# A minibinder for a pyridoxamine 5'-phosphate oxidase domain protein

Target, an Actinomycetota protein containing a pyridoxamine 5'-phosphate oxidase N-terminal domain: MWIIVDGGQVVFNTGRDTPKGRALARDSRVVICVDDPHPPYSFVQVQGVASLTDDSPELLDIATRIARRYMGAERAEEFGRRNAVPGELVVRVRPTKVIAGFDISG

Starting binder, 73 residues: SELRELLEEALEDLENFDGDDYPFEESDDDDSPEFQEAVWFLEEFPEGAVRAASSDSKEEIIAHYKKLLAAVD

Folding the sequences together gives this model.
């Protein structure tokens, strides 16, 4: 899945009527795992509390910023509009614990 | 190894995630070196595999961590 970091929060989009959207609506506790599977391996685990918002201007802004990160500046607006559809939510994860391991020793 | 110990801690926390007493402790140290390095990694490594688990969908991430542990000797 695709994410950005905004104001110290991990931010992504998910559909209200998807397994992930329904699960976060029932239980706001969430764990985000990001890793580099190549030697010398690195990972980050963010434990946090999700807030879900249904606000069309914010959704478009976040979807465009996410698309810029993964698809590049030229495609950001196209994919932002494509992904910012009714039924999509902005999920903001406020971190409560972070575990990070970096094996960059040479 | 430090990485193995950190992965084991992360796996243990995740395995206990769906318990009623899972700790939601806030760190008062938002500017810690560990937190700043984590933010840097998240922002600068878009090729990183990103997974999210809720309390009832964590098994995939647990299996992934076990693979990482096996790869770290």
């Amino acid at each position: 899945m695709w994410i950005i970091v905004d104001g110290g929060q991990v931010v992504f989009n998910t559909g209200r009527d998807t397994p992930k959207g329904r699960a976060l609506a029932r239980d706001s506790r969430v764990v985000i795992c990001v890793d580099d599977p190549h030697p010398p391996y690195s990972f980050v685990q963010v434990q946090g509390v999700a807030s879900l918002t249904d606000d069309s201007p914010e959704l478009l802004d976040i979807a465009t910023r996410i698309a810029r990160r993964y698809m590049g500046a030229e495609r950001a607006e196209e994919f932002g509009r494509r992904n910012a559809v009714p039924g999509e939510l902005v999920v903001r994860v406020r971190p409560t614990k972070v575990i990070a391991g970096f094996d960059i020793s040479g | 190894s430090e990485l193995r110990e950190l992965l084991e801690e992360a796996l243990e926390d995740l395995e206990n995630f769906d318990g009623d007493d899972y700790p939601f402790e806030e760190s008062d140290d938002d500017d810690s070196p560990e937190f700043q390095e984590a933010v840097w990694f998240l922002e600068e490594f878009p090729e990183g595999a990103v997974r999210a688990a809720s309390s009832d969908s964590k098994e995939e991430i647990i299996a992934h961590y076990k693979k990482l542990l096996a790869a770290v000797d």

The site lay mostly on the target's strands. The binder's strand paired with target Val31, Cys33 and Asp35, its first helix covered target Phe43 and Ile99, and its second met target Val5, Val34 and Val44. All structures and binding outcomes here were computed, not measured.

## The second helix and the strand

The first step was Asp28→Val/Glu37→Ala/Phe41→Tyr/Arg51→His. Loop residue Asp28 had no stable partner, Glu37 touched target Phe102, Phe41 lay against target Val34 and Val44, and Arg51 formed a salt bridge with target Asp35. The variant came out far ahead in the prediction and became the parent sequence. Val28 packed on target Pro95, Thr96 and Lys97, while Tyr41 added hydrogen bonds to target Ser42 and the Asp36 backbone. These gains plausibly outweighed the lost salt bridge, though no swap was isolated.

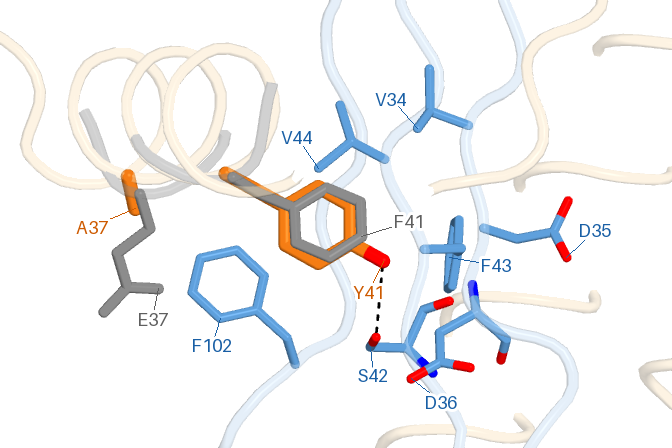
Phe41→Tyr and Glu37→Ala near target Ser42, Val44 and Phe102, with old side chains gray, new ones orange and target residues blue. Here and below, any dashes link polar atoms that lie close in one sampled model; a bond that most other predictions lack is treated as absent in the text.

Ala49→Gly/Val50→Thr/Ala52→Ile altered the strand, where Ala49 paired with target Asp35, Val50 touched target Met1, Ile3 and Val34, and Ala52 touched Met1. Predicted binding was essentially unaffected, and the parent sequence stayed. Gly49 and Thr50 kept the old contacts, and Ile52 reached target Phe12 and Ile32. Added glycine flexibility may have offset that packing.

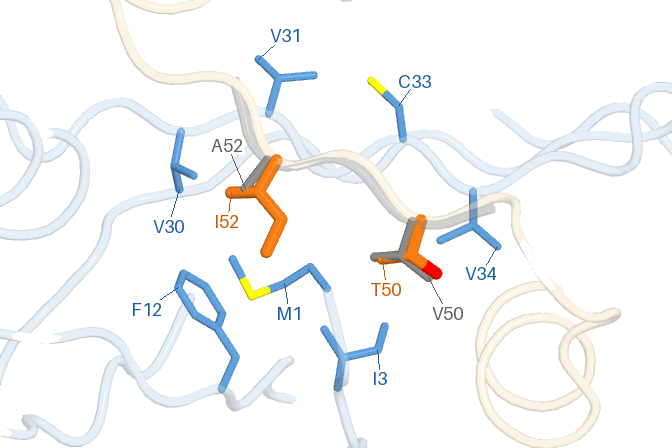
Ala52→Ile and Val50→Thr near target Met1, Ile3 and Phe12.

Next came Ala10→Leu/Tyr41→Phe/Pro46→Ala. Ala10 sat on target Phe43 and Gln45, Tyr41 bonded to target Ser42, and Pro46 touched target Arg69. The modelled binder held the target less firmly. Leu10 reached target Ile99, but Ala46 only grazed Arg69 and Phe41 lacked the hydroxyl's hydrogen bonds, a likely cost.

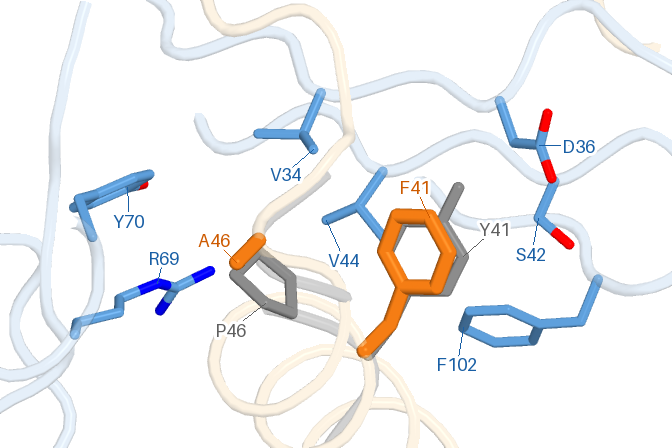
Tyr41→Phe and Pro46→Ala near target Asp36, Ser42 and Arg69.

Leu6→Lys/Ala52→Ile changed a first-helix contact with target Phe43 and Ile99 and the strand's contact with target Met1. Predicted binding improved, and both swaps were carried forward. Lys6 kept its partners, as its long carbon chain allows, and added target Gly101. Ile52 again reached nonpolar target Phe12 and Ile32, but having appeared in a neutral step, it could not take sole credit.

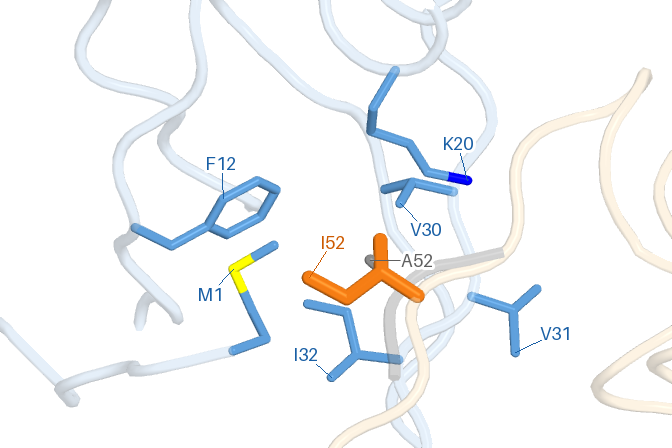
Ala52→Ile near target Met1, Phe12 and Ile32.

Leu14→Trp/Leu42→Asp replaced the leucines resting on target Val31 and on target Val5, Val34 and Val44, respectively. The prediction fell far behind the parent sequence. No reliable bound arrangement emerged, so charge among the valines and crowding by tryptophan remained only suspected causes.

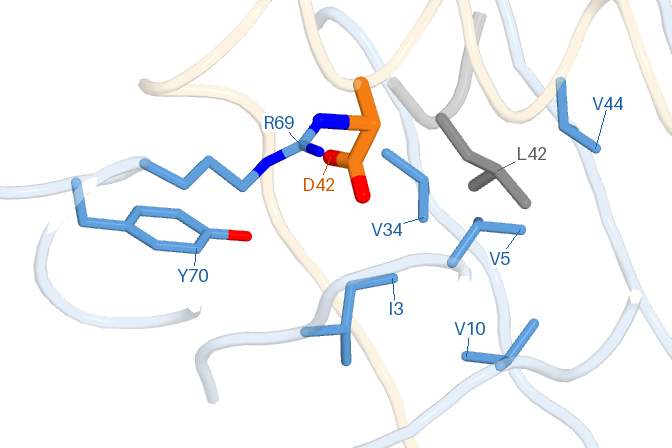
Leu42→Asp with target Val5, Val34 and Val44.

In Tyr41→Leu/Gly48→Val/Val50→Leu, Tyr41 had bonded to target Ser42, Gly48 had brushed target Val34, and Val50 had packed on target Ile3 and Val34. Computed binding was much worse. Leu41 lost the hydrogen bonds, Val48 met Ile3, and Leu50 shifted toward target Lys20 and Val30, suggesting a displaced strand.

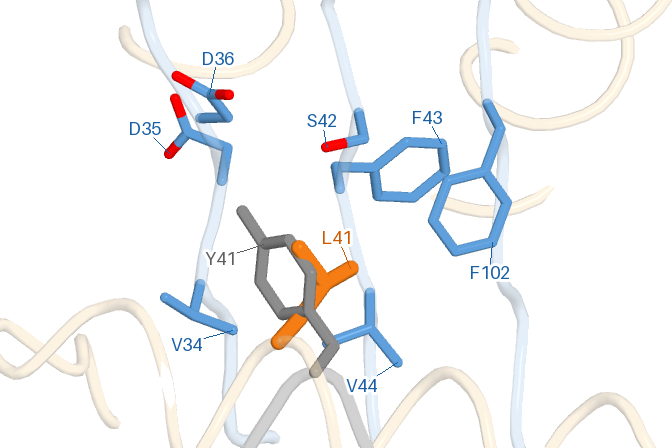
Tyr41→Leu near target Ser42, Val44 and Phe102.

## The long loop and flanking contacts

Phe17→Val/Glu26→Tyr/His64→Lys/Val72→Ile involved residues touching target Arg29 and Val31, Arg94, Asp35 and Tyr41, respectively. The binder was predicted to hold less firmly. Tyr26 and Ile72 kept their contacts and Lys64 gained a salt bridge, but Val17 lost Arg29, perhaps because that arginine favored a broad ring.

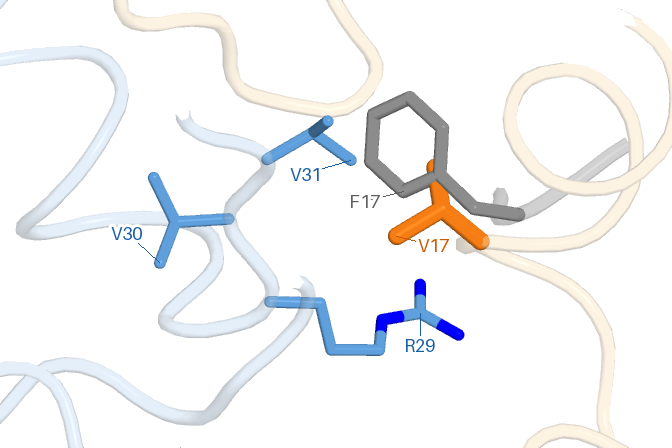
Phe17→Val near target Arg29 and Val31.

Phe17→Ile/Val50→Met/Tyr65→Phe revisited Phe17, on target Arg29, and Val50, on target Ile3, along with third-helix Tyr65, on target Cys33. Predicted binding weakened. All three replacements kept their partners, and Ile17 and Phe65 added some, so the contacts did not readily explain the decline.

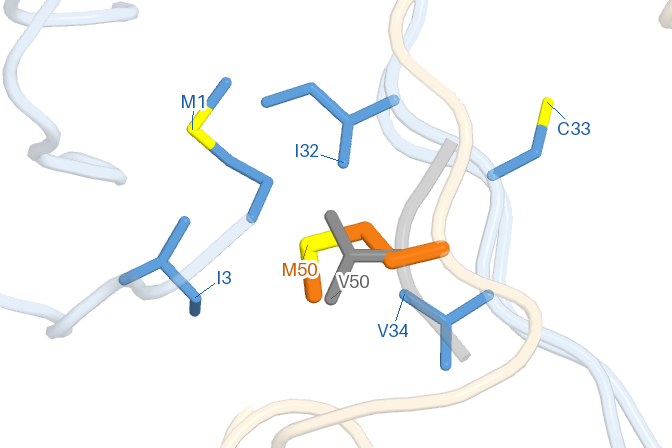
Val50→Met near target Met1, Ile3 and Val34.

The next step was Asp13→Gln/Gly19→Pro/Phe24→Asn/Ile52→Ala. Asp13 paired with target Lys97, Gly19 bonded to target Arg29, Phe24 covered Arg29 and target Val49, and Ile52 touched target Phe12 and Ile32. The variant finished far behind in the prediction. The salt bridge, Gly19's backbone bond and most of the packing at 24 and 52 disappeared, probably compounding one another.

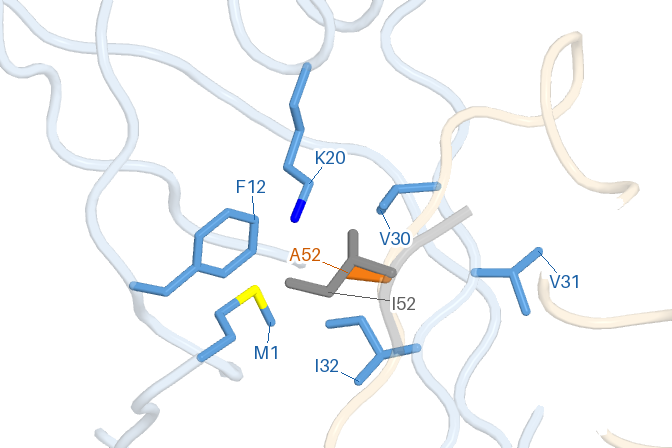
Ile52→Ala near target Met1, Phe12 and Ile32.

Leu3→Met/Leu42→Lys changed a first-helix residue on target Tyr41 and Phe43 and the leucine among the target's valines. Modelled binding was much worse. Met3 shifted toward target Phe102 and Ile104, while Lys42 retained only target Val34. That nonpolar patch probably suited a positive charge no better than a negative one.

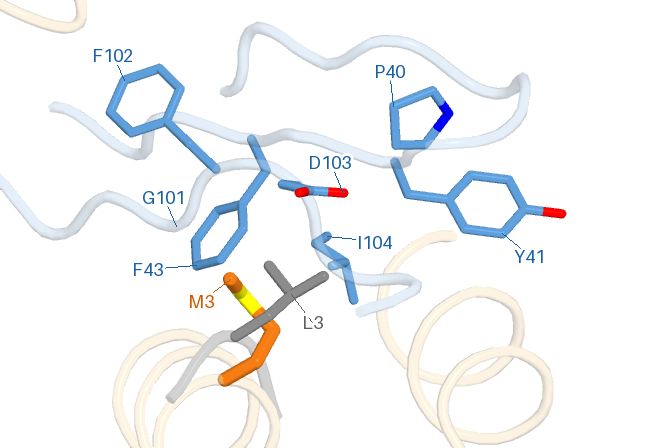
Leu3→Met near target Phe43, Gly101 and Ile104.

Asp18→Glu/Glu26→Asp/Ala53→Glu concerned residues whose backbones bonded to target Arg29, Arg94 and Val31, respectively. The predicted grip loosened. Asp26 and Glu53 kept their bonds, but Glu18 had no lasting partner, hinting that the loop was sensitive to small changes.

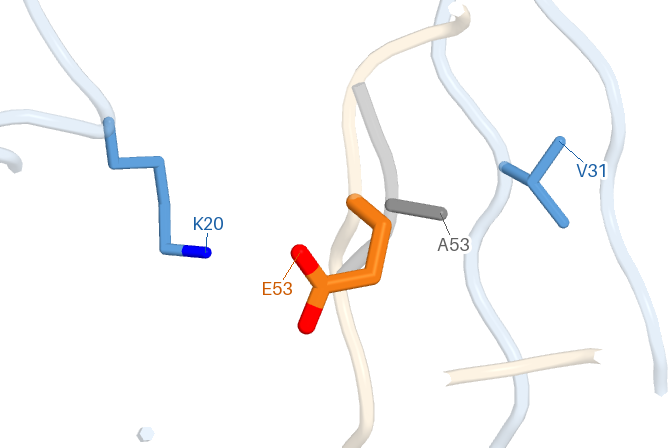
Ala53→Glu near target Lys20 and Val31.

## The helices and their neighboring loops

In Leu3→Phe/Glu9→Ala/Ala38→Arg/Pro46→Lys, Leu3 had touched target Phe43, Glu9 had paired with target Lys97, Ala38 had sat on target Val44, and Pro46 had met target Arg69 and Tyr70. Predicted binding weakened sharply. Phe3 spread further, but Ala9 lost the salt bridge, Arg38 left Val44 and Lys46 left Tyr70. Arginine was probably too large and charged for alanine's place.

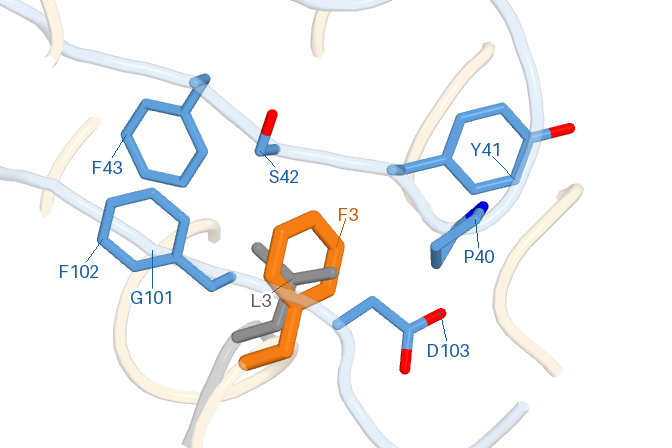
Leu3→Phe near target Tyr41, Phe43 and Phe102.

Phe35→Tyr/Ser55→Val/Ile61→Leu changed Phe35, on target Gly8, Pro95 and Val98; Ser55, hydrogen-bonded to target Asp27; and Ile61, on target Cys33. The variant came out ahead in the prediction and became the parent sequence. Tyr35 kept only Val98, Leu61 stayed on Cys33, and Val55 packed on Asp27 and target Arg29. Better coverage around Arg29 may have helped, though the contacts gave no clear answer.

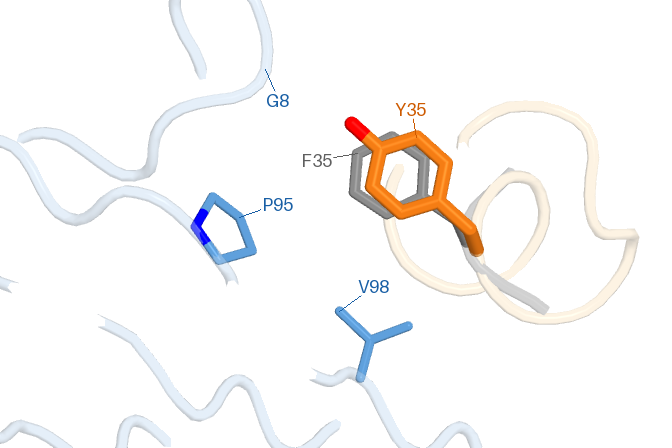
Phe35→Tyr near target Gly8, Pro95 and Val98.

Phe17→Ala/Tyr22→Phe/Glu34→Arg/Leu68→Phe followed. Both loop rings covered target Arg29, Tyr22 and Glu34 bonded to the backbones of target Gly48 and Ala100, respectively, and Leu68 touched target Tyr41. Computed binding was much worse. Ala17 lost contact and both hydrogen bonds vanished, which likely outweighed Phe68's new contact with target Asp35.

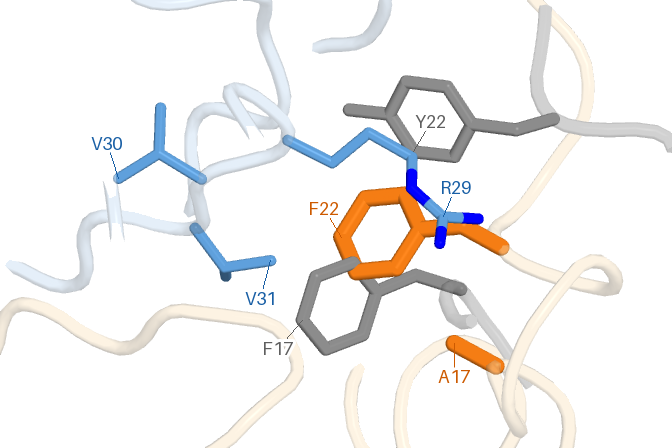
Tyr22→Phe and Phe17→Ala near target Arg29 and Val31, with the old binder laid onto the new pose.

Glu34→Phe/Tyr35→Asp/Glu43→Tyr altered second-helix residues touching target Ala100, Val98 and Val5, respectively. The binder was predicted to hold far less firmly. It found no dependable placement; losing Glu34's hydrogen bond and putting a charge beside Val98 were plausible causes.

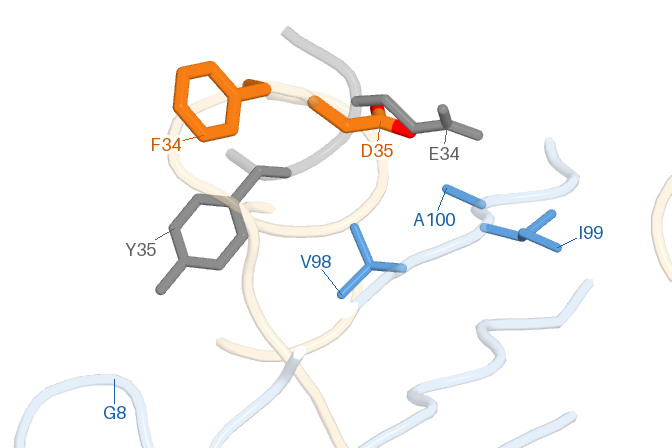
Glu34→Phe and Tyr35→Asp near target Val98 and Ala100, with the variant laid onto the earlier design's pose.

Leu42→Val/Leu61→Ala shortened the residues on the target's valine patch and on target Cys33. Predicted binding dropped steeply. Val42 touched target Ile3 and Val5 but missed Val34 and Val44, and Ala61 lost its partner, suggesting that reach mattered as well as hydrophobicity.

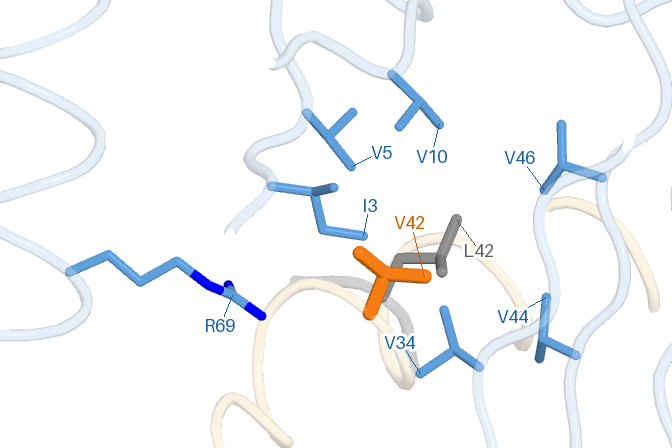
Leu42→Val near target Val5, Val34 and Val44.

In Ala38→Leu/Leu42→Ala/Phe45→His/Ala49→Met, the first two residues had shared target Val44, while the others had met target Asp36 and Asp35. The variant fell behind in the prediction. Ala42 lost Val44 and target Val34, His45 bonded to Asp36, and Met49 added target Pro37. Leu38 reached target Val10 and Val46, perhaps partly compensating for the missing Leu42.

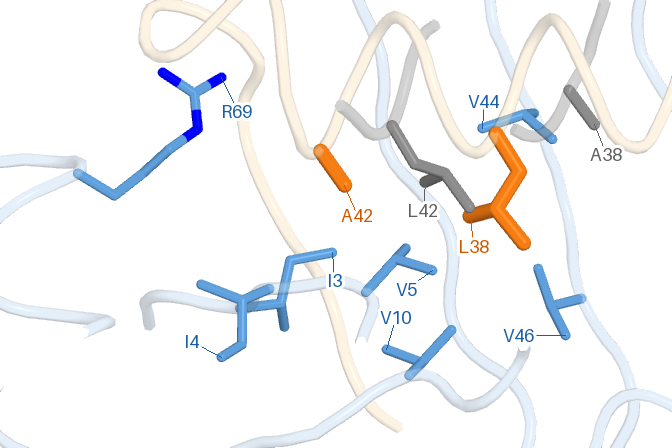
Leu42→Ala and Ala38→Leu near target Val5, Val10 and Val44.

Glu9→Val/Tyr35→Asn/Leu42→Trp/Ala71→Val replaced the partners of target Lys97, Val98, the valine patch and Tyr41, respectively. Modelled binding was much worse. No convincing complex formed; tryptophan may have overfilled the patch, although the other swaps could have contributed.

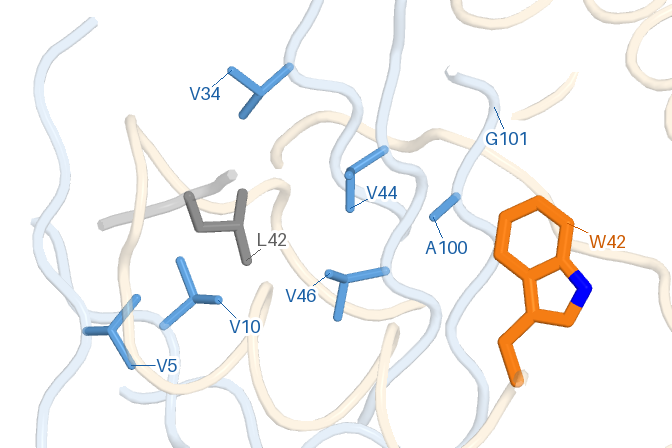
Leu42→Trp near target Val5, Val34 and Val44, with the variant laid onto the earlier design's pose.

In Ala37→Gln/Val50→Ala/Tyr65→Glu, Ala37 had touched target Phe102 and Ile104, Val50 target Ile3 and Val34, and Tyr65 target Cys33, Phe43 and Gln45. The predicted hold was less firm. Gln37 lost Ile104, Ala50 lost Val34, and Glu65 lost Phe43 while still bonding to Gln45, so reduced nonpolar packing was the likely cost.

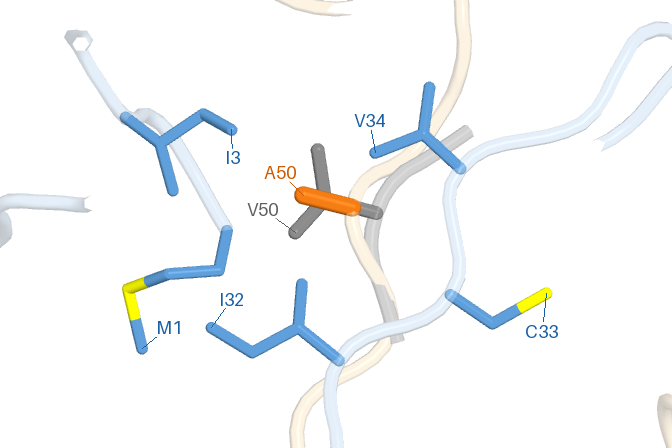
Val50→Ala near target Met1, Ile3 and Val34.

## What the target wanted

The best design combined Asp28→Val/Glu37→Ala/Phe41→Tyr/Arg51→His, Leu6→Lys/Ala52→Ile and Phe35→Tyr/Ser55→Val/Ile61→Leu. It had a confidently modelled interface and was predicted to bind far better than the start.

Final binder: SELREKLEEALEDLENFDGDDYPFEESVDDDSPEYQAAVWYLEEFPEGAVHIASVDSKEELIAHYKKLLAAVD

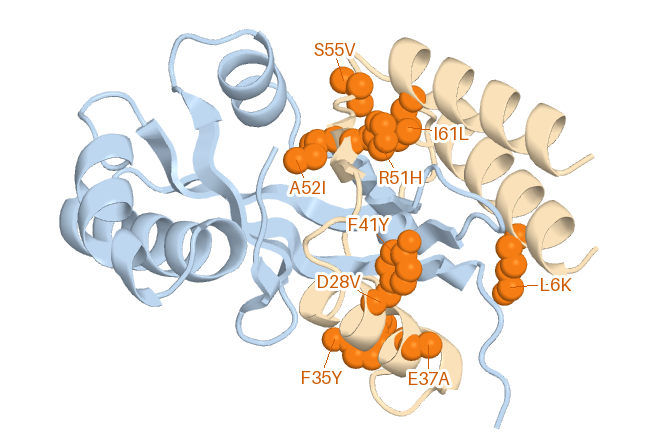
The final complex, with the target pale blue, the binder pale orange and side chains differing from the start as orange spheres.

The predictions favored leucine at binder position 42 against the target's valines, and Tyr41 combining ring packing with hydrogen bonds to target Ser42 and Asp36. They favored a paired strand carrying compact, branched Val50 and Ile52, aromatic residues at 17, 22 and 24 around target Arg29, and acidic residues at 9 and 13 facing target Lys97. Nonpolar packing from binder Val28, Val55 and Leu61 accompanied the predicted gains.

Because swaps always came in groups, these preferences remained inferences. The predictions argued against charged, shorter or much bulkier residues at binder position 42, against removing the hydroxyls of Tyr22 or Tyr41, and against trading the rings at 17, 24 or 35 for smaller side chains.